# Reshaping a minibinder against an RNA 2',3'-cyclic phosphodiesterase

The target was RNA 2',3'-cyclic phosphodiesterase from Thermomonosporaceae.

Target sequence: MVAARGAPGRRLLVWHVLPSGQPDVVRLVRDCQDRLAGLGGLDKVPAEWLHMTTQIVGFADEIPAEQVQAMTDAVVERMAKLEPIEVELGKLWFHSEAVMLGVRPARALDPIRKGIREAIAQTVAAHQPADEPDWTPHISVAYSNGTGPAAPIVRALNPPPPPSSLRVARVHLVAQQREGHLYRWEVLSEAPLGG

Starting minibinder sequence: GLSDRLQDLIQMLAQVDSFPVKDVDEVYQEFIKQVDDSDESEENKKIAKKILKKLYKLMKKAAKKGKISKKDAKKIKKAAKKLIKEAE

Folding the sequences together gives this model.
Amino acid sequence: MVAARGAPGRRLLVWHVLPSGQPDVVRLVRDCQDRLAGLGGLDKVPAEWLHMTTQIVGFADEIPAEQVQAMTDAVVERMAKLEPIEVELGKLWFHSEAVMLGVRPARALDPIRKGIREAIAQTVAAHQPADEPDWTPHISVAYSNGTGPAAPIVRALNPPPPPSSLRVARVHLVAQQREGHLYRWEVLSEAPLGG
Amino acid sequence: GLSDRLQDLIQMLAQVDSFPVKDVDEVYQEFIKQVDDSDESEENKKIAKKILKKLYKLMKKAAKKGKISKKDAKKIKKAAKKLIKEAE
């Protein structure tokens, strides 16, 4: 990975849903990206780097390894008690930084995030999760790399393509680095949902 | 209440947070067009356009200094959620 080789930077520990193994999700993302292809100022997210951020933990160099392991064990235990969750992926929205696909129902994935936040609070001494929990689960399809008018983006994204199912059967702990407008990571652990 | 399609359009406008002030009018008119072109009842289109107009006015007011601040963008997002809920 270019980010890992090219920049001695801090690794951010993050829990993600990684959707690239689900072909219907990849096809929906590609449809969105194709609609945007004629517009400047957007970098498409490669299929292999698609992700849904579930909970940022903190920088790896600030968290003792034994606490990372304890957190991971607690997340695995908590996720094992949840059934896999199926949501509709397809709500399109954007802001200055990204074009994104959201989920419906909007709160269906909250039990996963709640479990991860509780595990962090139990195990990672320096990082108590902030109390305001307005989490909008999403998958970014493109990141902005410039400026430009918003009206063409609205036209390109509407009417929206048919939504896809997204099945959440596991979450992954990753060590993430950003290089420019791309997020890349190394997967450290996996926490399957039960069922 | 408003359909998922109309709620999504309203929320999409409310999330557009850093474009040049001169583009606010064009963005608003594009969202009005998307509502008009939608497969929704005339009653629900009217409600959605009223909400869009309120958000547009907030965006114009917030953008008087050249761009919408992070604080004002947060207020606009909150207003959109409130207005959608009030239409239920």

All structures and changes in binding were computed predictions, and none was checked by measurement.

## 1. Lys22→Asn/Lys61→Glu

The first mutant replaced two binder lysines, Lys22 in a loop and Lys61 in helix 3, neither in lasting contact with the target. The model suggested that the pair left affinity about where it was, so the starting design remained the running best.

Asn22 and Glu61 also stayed clear of the target, which probably explains why the change in charge mattered so little.

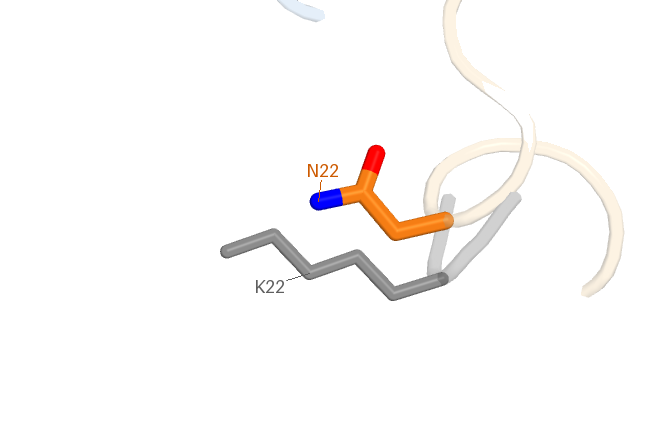
Lys22→Asn, with the old side chain in gray and the new one in orange; target residues are blue in close-ups, but none is near enough to appear here. Dashes in these pictures mark polar contacts in a single prediction; the text follows the consensus of the predictions, so the two can differ.

## 2. Asp8→Ser

Asp8, in binder helix 1, formed a salt bridge with target Arg104. With serine in its place, predicted affinity decreased sharply relative to the running best, and the swap was dropped.

The mutant could not be placed reliably on the target. Serine is short and uncharged, so the likely cause was the loss of an acidic partner for the arginine.

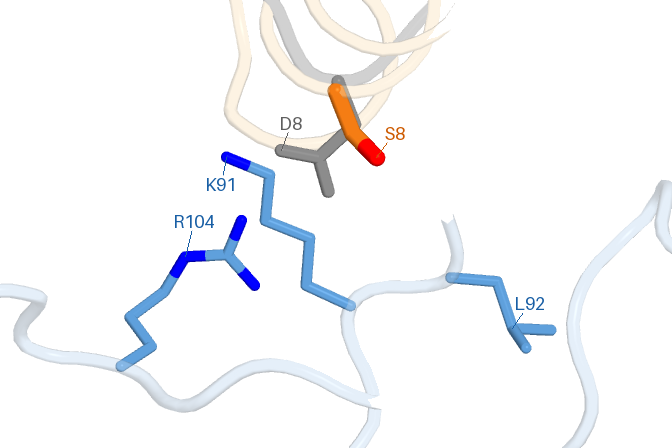
Asp8→Ser, laid onto the earlier design's pose, with target Lys91, Leu92 and Arg104.

## 3. Asp4→Glu

One turn earlier in helix 1, binder Asp4 only grazed target Arg104. The Asp4→Glu mutant was predicted to bind more strongly and became the running best.

Glu4 lay against Arg104 and formed a salt bridge with it. Glutamate carries the same charge as aspartate on a side chain one methylene longer, and that extra reach apparently turned a marginal contact into a useful one.

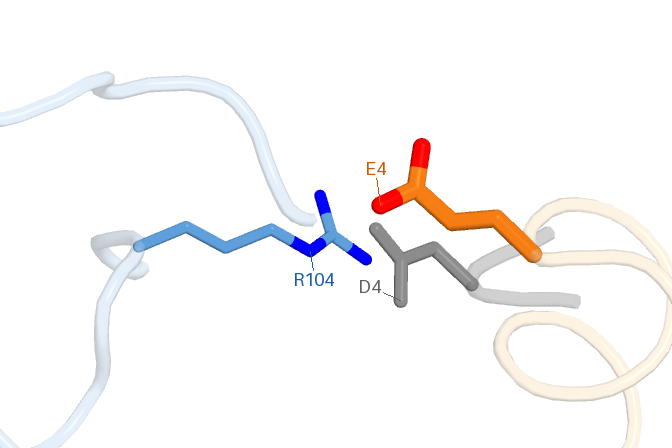
Asp4→Glu beside target Arg104.

## 4. Lys22→Met/Phe31→Tyr

Binder loop residue Lys22 had no stable partner on the target, while Phe31 in helix 2 rested on target Val154. Together, the swaps made for a much worse binder in the prediction, and neither was kept.

No dependable bound arrangement emerged. Since position 22 had already accepted asparagine, suspicion fell on Tyr31, whose added hydroxyl may have fitted badly on a nonpolar surface. It was not tested alone, however.

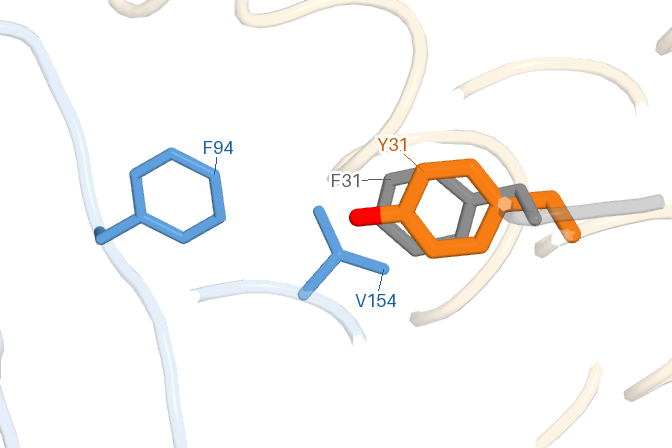
Phe31→Tyr with target Phe94 and Val154.

## 5. Arg5→Leu/Ser18→Gln/Phe19→Thr

Arg5 in binder helix 1 hydrogen-bonded to target Asn158, and in the following loop Ser18 and Phe19 touched target Ser96 and Phe94, respectively. Computed affinity after the three swaps turned out far lower, leaving the running best unchanged.

The complex was too uncertain to show new contacts. Leucine's side chain cannot form a hydrogen bond, and threonine offers much less surface than phenylalanine. Either loss, or the added bulk of Gln18, could have contributed.

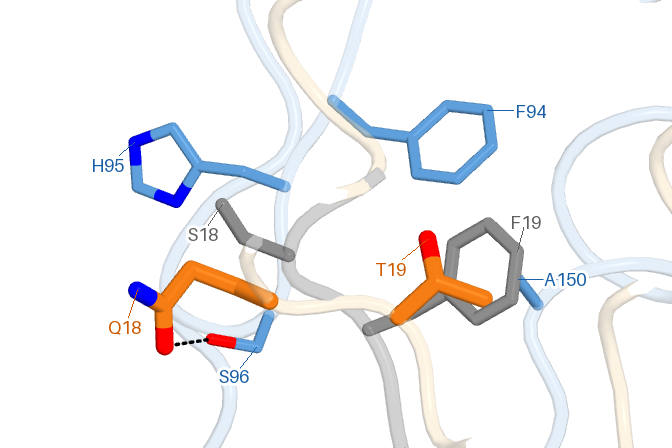
Ser18→Gln/Phe19→Thr with target Phe94, His95, Ser96 and Ala150.

## 6. Met12→Gln/Asn44→Asp/Ala79→Leu

Met12 in binder helix 1 sat against target Leu92, whereas Asn44 in helix 3 and Ala79 in helix 4 made no consistent target contact. The calculations suggested better binding, and all three swaps entered the running best.

Gln12 touched target Leu92 and Phe94 and hydrogen-bonded to Asn158, while binder Arg5 gained contact with target Pro159. Glutamine is about as long as methionine but ends in an amide, which may suit a site with both nonpolar and polar neighbors. That made it the likeliest contributor, although the other swaps could have helped through the binder's fold.

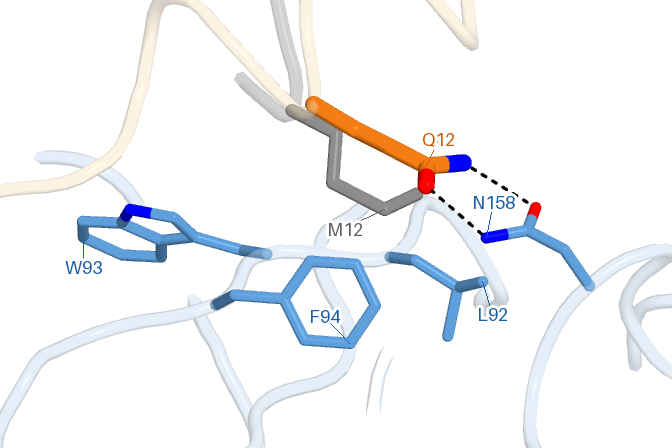
Met12→Gln among target Leu92, Trp93, Phe94 and Asn158.

## 7. Gln12→Val/Asp23→Arg/Glu30→Asp

Binder Gln12 spanned target Leu92, Phe94 and Asn158. Loop residue Asp23 hydrogen-bonded to the backbone of target Ala150, and Glu30 in helix 2 lay across target Val154 and Arg155. The model put this mutant's affinity far below that of the running best, and it was discarded.

It had no trustworthy placement on the target. Each swap was a plausible culprit: valine removed the amide, arginine reversed a charge, and aspartate shortened the reach from helix 2.

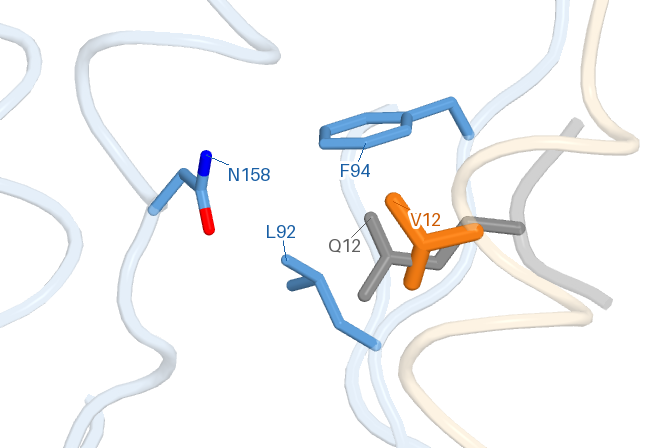
Gln12→Val with target Leu92, Phe94 and Asn158.

## 8. Asp17→Asn/Phe19→Lys

In the running best, binder loop residues Asp17 and Phe19 leaned on target His95 and Ala150, respectively. With both swapped, predicted affinity increased, and this mutant became the running best.

Asn17 held no steady contact, Lys19 lay against target Ser96, and binder Asp23 gained a hydrogen bond to the backbone of target Ala151. The loop may have settled in a way that seated Asp23 better. An aromatic ring at position 19 was evidently dispensable here, though neither swap could be credited alone.

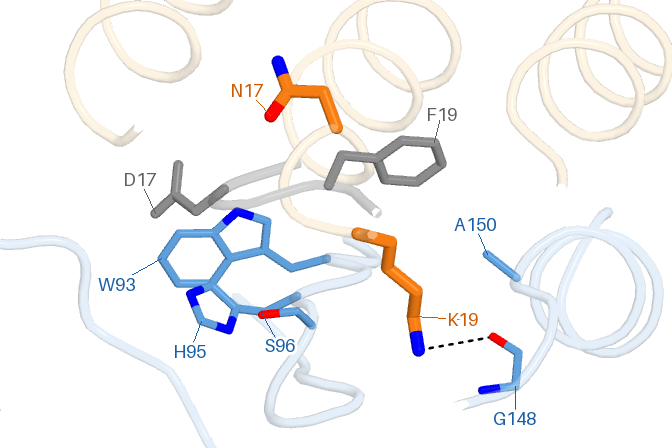
Asp17→Asn/Phe19→Lys with target Trp93, His95, Ser96, Gly148 and Ala150.

## 9. Gln11→Asn/Glu30→Met

Gln11 in binder helix 1 hydrogen-bonded to target Lys91, while Glu30 covered target Val154 and formed a salt bridge with Arg155. The double mutant was expected to bind much less strongly and was set aside.

Asn11 touched target Trp93 instead, and Met30 covered target Ala151, Val154 and Arg155 but had no charge to pair. Binder Asp8 and Gln12 gained polar contacts, yet Glu4 lost its salt bridge, Arg5 its hydrogen bond and Gln12 its contact with target Phe94. Nonpolar contact may have been a poor substitute for the acid at position 30, though Asn11 could have shared the blame.

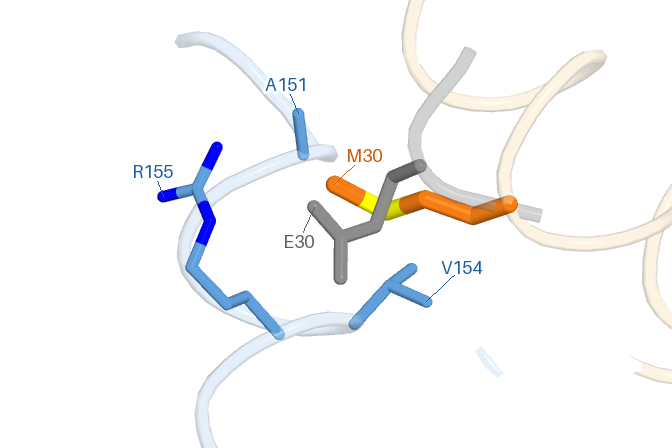
Glu30→Met with target Ala151, Val154 and Arg155.

## 10. Asp23→Ile

Binder Asp23 nestled against target Pro149 and hydrogen-bonded to the backbone of Ala150 and Ala151. Isoleucine at this loop position made for a far worse predicted binder and was not retained.

Ile23 merely brushed target Gly148 and Ala150. Binder Glu26 picked up a bond to the Ala150 backbone, but Glu4 and Asp8 lost their salt bridges to target Arg104. The two alanines begin a target helix, where exposed backbone NH groups typically welcome an acidic cap. Aspartate probably supplied that cap, which a hydrocarbon side chain cannot do.

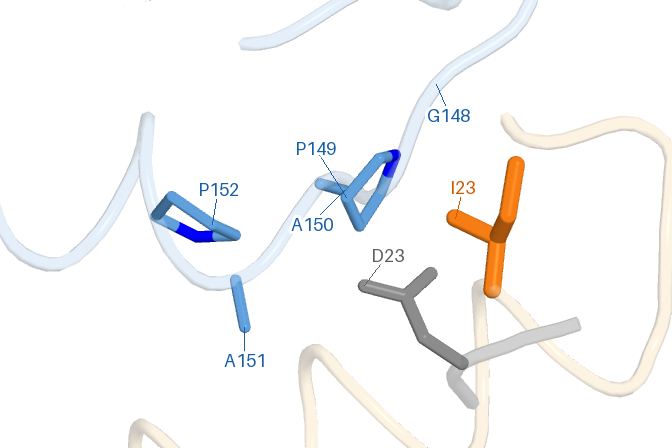
Asp23→Ile beside the target stretch from Gly148 to Pro152.

## 11. Gln15→Lys

Gln15 in binder helix 1 lay against target Trp93 and hydrogen-bonded to it. Modelled affinity after the swap to lysine turned out much lower, so glutamine stayed.

Lys15 still touched Trp93 but made no hydrogen bond, and binder Gln12 switched its bond from target Asn158 to the Leu92 backbone. Gains elsewhere, including a salt bridge from binder Glu26 to target Arg155, did not compensate. The neutral amide seemed to provide a fit that a flexible, charged side chain could not.

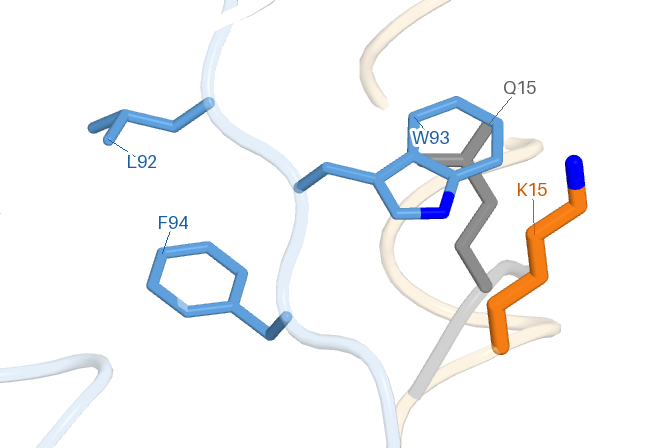
Gln15→Lys with target Leu92, Trp93 and Phe94.

## 12. Ser18→Asp/Glu30→Asn

Binder loop residue Ser18 skimmed target Ser96, while Glu30 engaged target Val154 and Arg155. The calculations pointed to far poorer binding, and the running best stood.

Asp18 made fuller contact with Ser96, but Asn30 reached only Val154, and binder Gln12 again traded target Asn158 for the Leu92 backbone. Losing both length and charge opposite Arg155 was a reasonable explanation, although the effect of Asp18 could not be separated out.

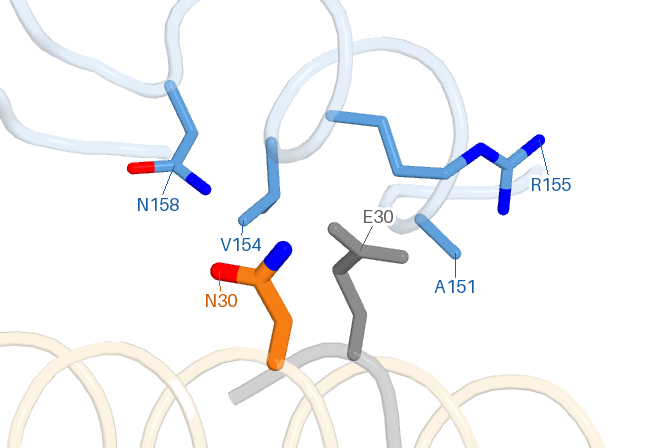
Glu30→Asn with target Ala151, Val154, Arg155 and Asn158.

## 13. Gln11→Trp

This swap put a bulky ring in place of binder Gln11, the helix 1 hydrogen-bond partner of target Lys91. The mutant was predicted to bind about as strongly, and the running best kept glutamine.

Trp11 found no lasting contact, so the bond to Lys91 was probably worth little. This also hinted that Glu30→Met had been the more damaging half of mutant 9.

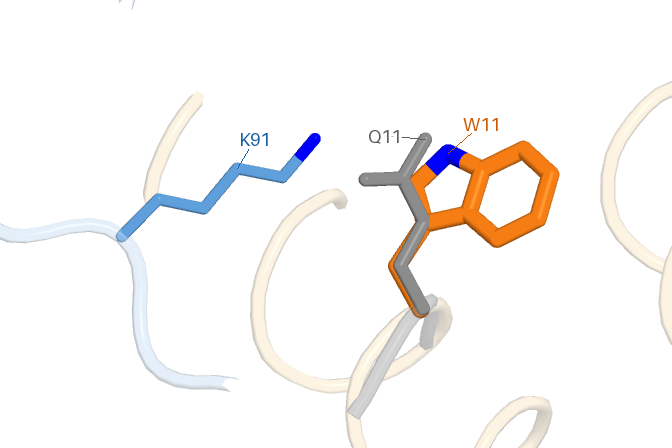
Gln11→Trp near target Lys91.

## 14. Glu4→Arg/Val27→Leu

Binder Glu4 paired with target Arg104 but also sat near the like-charged target Glu88. Val27 in helix 2 fitted against target Ala150 and Ala151. In the model, the two swaps made for a worse binder, and both were dropped.

Arg4 formed a salt bridge with Glu88 but brought positive charge next to Arg104. Leu27 touched only Ala150, and binder Asp23 lost its hold on target Pro149, Ala150 and Ala151. Glu88 may have been the less useful partner, or the larger leucine may have displaced the helix cap.

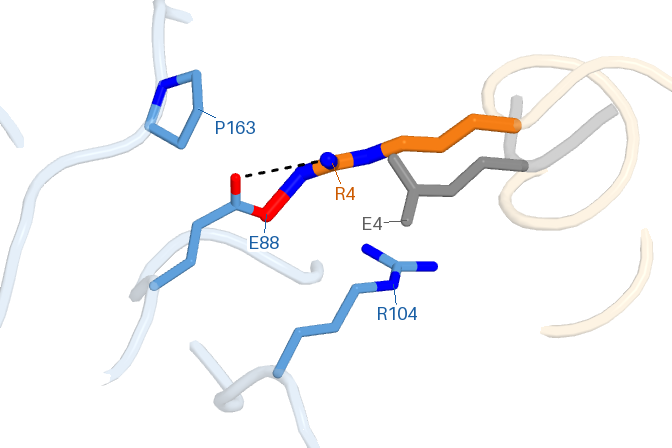
Glu4→Arg with target Glu88, Arg104 and Pro163.

## 15. Gln12→Ile/Asp23→Trp/Phe31→Ile

On the binder, Gln12 contacted target Leu92, Phe94 and Asn158, Asp23 bonded to the backbone of target Ala150 and Ala151, and Phe31 covered target Val154. The model indicated that replacing all three left affinity far lower than before, and the mutant was rejected.

The binder shifted on the target, and both isoleucines made only glancing contact. Trp23 lay against target Phe94, Pro149 and Ala150, while binder Val16 came away from Phe94 and Val27 from the alanines. The large ring may have pried the surfaces apart, with the isoleucines adding losses of their own.

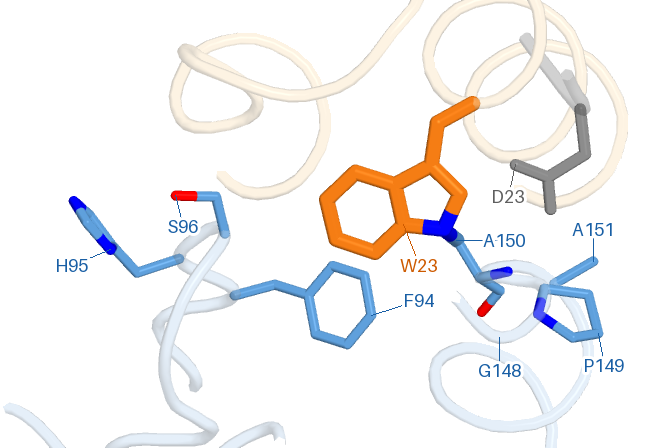
Asp23→Trp with target residues including Phe94, Pro149, Ala150 and Ala151.

## 16. Glu4→Asp/Arg5→Glu/Lys77→Glu

In binder helix 1, Glu4 paired with target Arg104 and Arg5 hydrogen-bonded to target Asn158, while Lys77 in helix 4 had no regular target contact. Predicted affinity after these swaps came out far lower, and none was carried forward.

Asp4 scarcely reached Arg104, and Glu5 took over the salt bridge. Target Asn158 lost its hydrogen bonds from both position 5 and binder Gln12. Undoing the earlier gain at position 4 probably hurt, and the weakened hold on Asn158 may have compounded it.

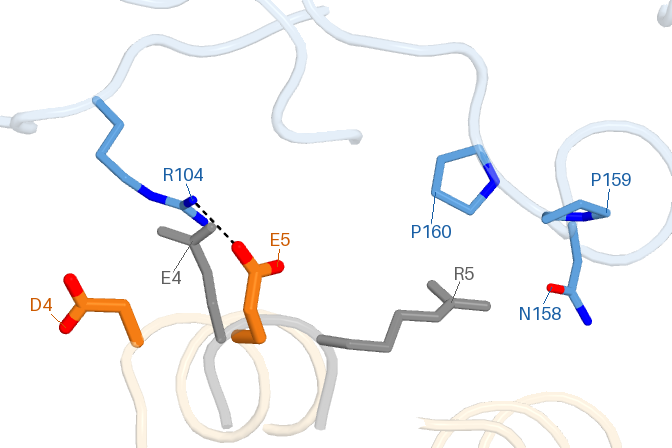
Glu4→Asp/Arg5→Glu with target Arg104, Asn158, Pro159 and Pro160.

## 17. Gln12→Arg/Glu30→Gln

Binder Gln12 sat among target Leu92, Phe94 and Asn158, and Glu30 held its salt bridge to target Arg155. Evaluating the pair of swaps gave a prediction of much poorer binding, so the running best was retained.

No convincing complex was found. Arginine may have been too large for position 12, while glutamine kept the length at position 30 but gave up the charge. Either could have accounted for the drop.

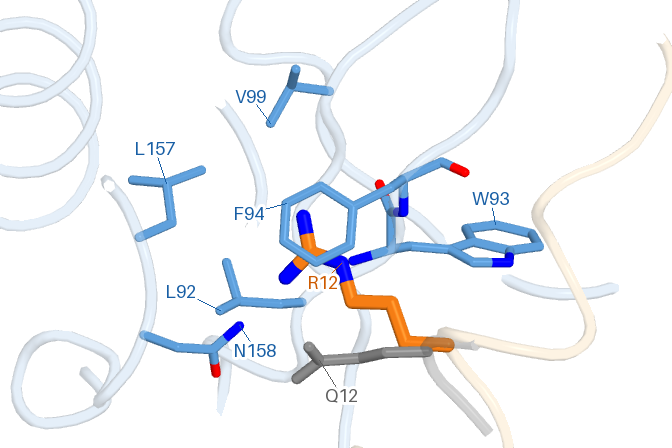
Gln12→Arg, laid onto the earlier design's pose, with target residues including Leu92, Phe94, Leu157 and Asn158.

## The final design and what the target favors

The overall best was mutant 8, which carried Asp4→Glu/Met12→Gln/Asp17→Asn/Phe19→Lys/Asn44→Asp/Ala79→Leu. It was predicted to bind far better than the starting design, and its interface was modelled with confidence.

Final sequence: GLSERLQDLIQQLAQVNSKPVKDVDEVYQEFIKQVDDSDESEEDKKIAKKILKKLYKLMKKAAKKGKISKKDAKKIKKLAKKLIKEAE

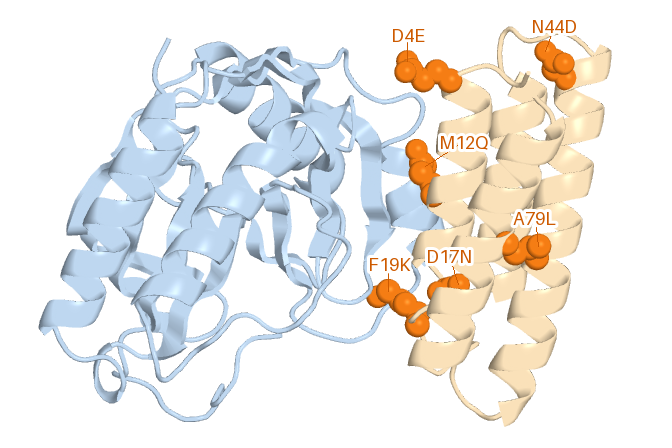
The final complex, with the target in pale blue, the binder in pale orange and the side chains that differ from the start as orange spheres.

On binder helix 1, the predictions favored acids facing target Arg104: glutamate for reach at position 4 and aspartate at position 8. They also favored glutamine at position 15 against target Trp93, and aspartate at loop position 23 to cap the target helix at Ala150 and Ala151. Single swaps supported each of these choices.

Combined swaps gave less certain support to the rest. They favored binder Gln12 between target Leu92, Phe94 and Asn158, a hydrogen-bond donor such as Arg5 toward Asn158, and a long acid, Glu30, opposite target Arg155. Binder Val16, Val27 and Phe31 supplied nonpolar cover for target Phe94, the two alanines and Val154, respectively, and the binder loop did better with Asn17 and Lys19 together.

The predictions argued against removing the acids at binder positions 8, 23 and 30 or putting lysine at 15. Mutants with a β-branched residue or arginine at 12, or with Arg5 or Phe31 replaced, also fared badly, always alongside other swaps. Binder positions 11, 22 and 61 tolerated some changes, but with no predicted gain.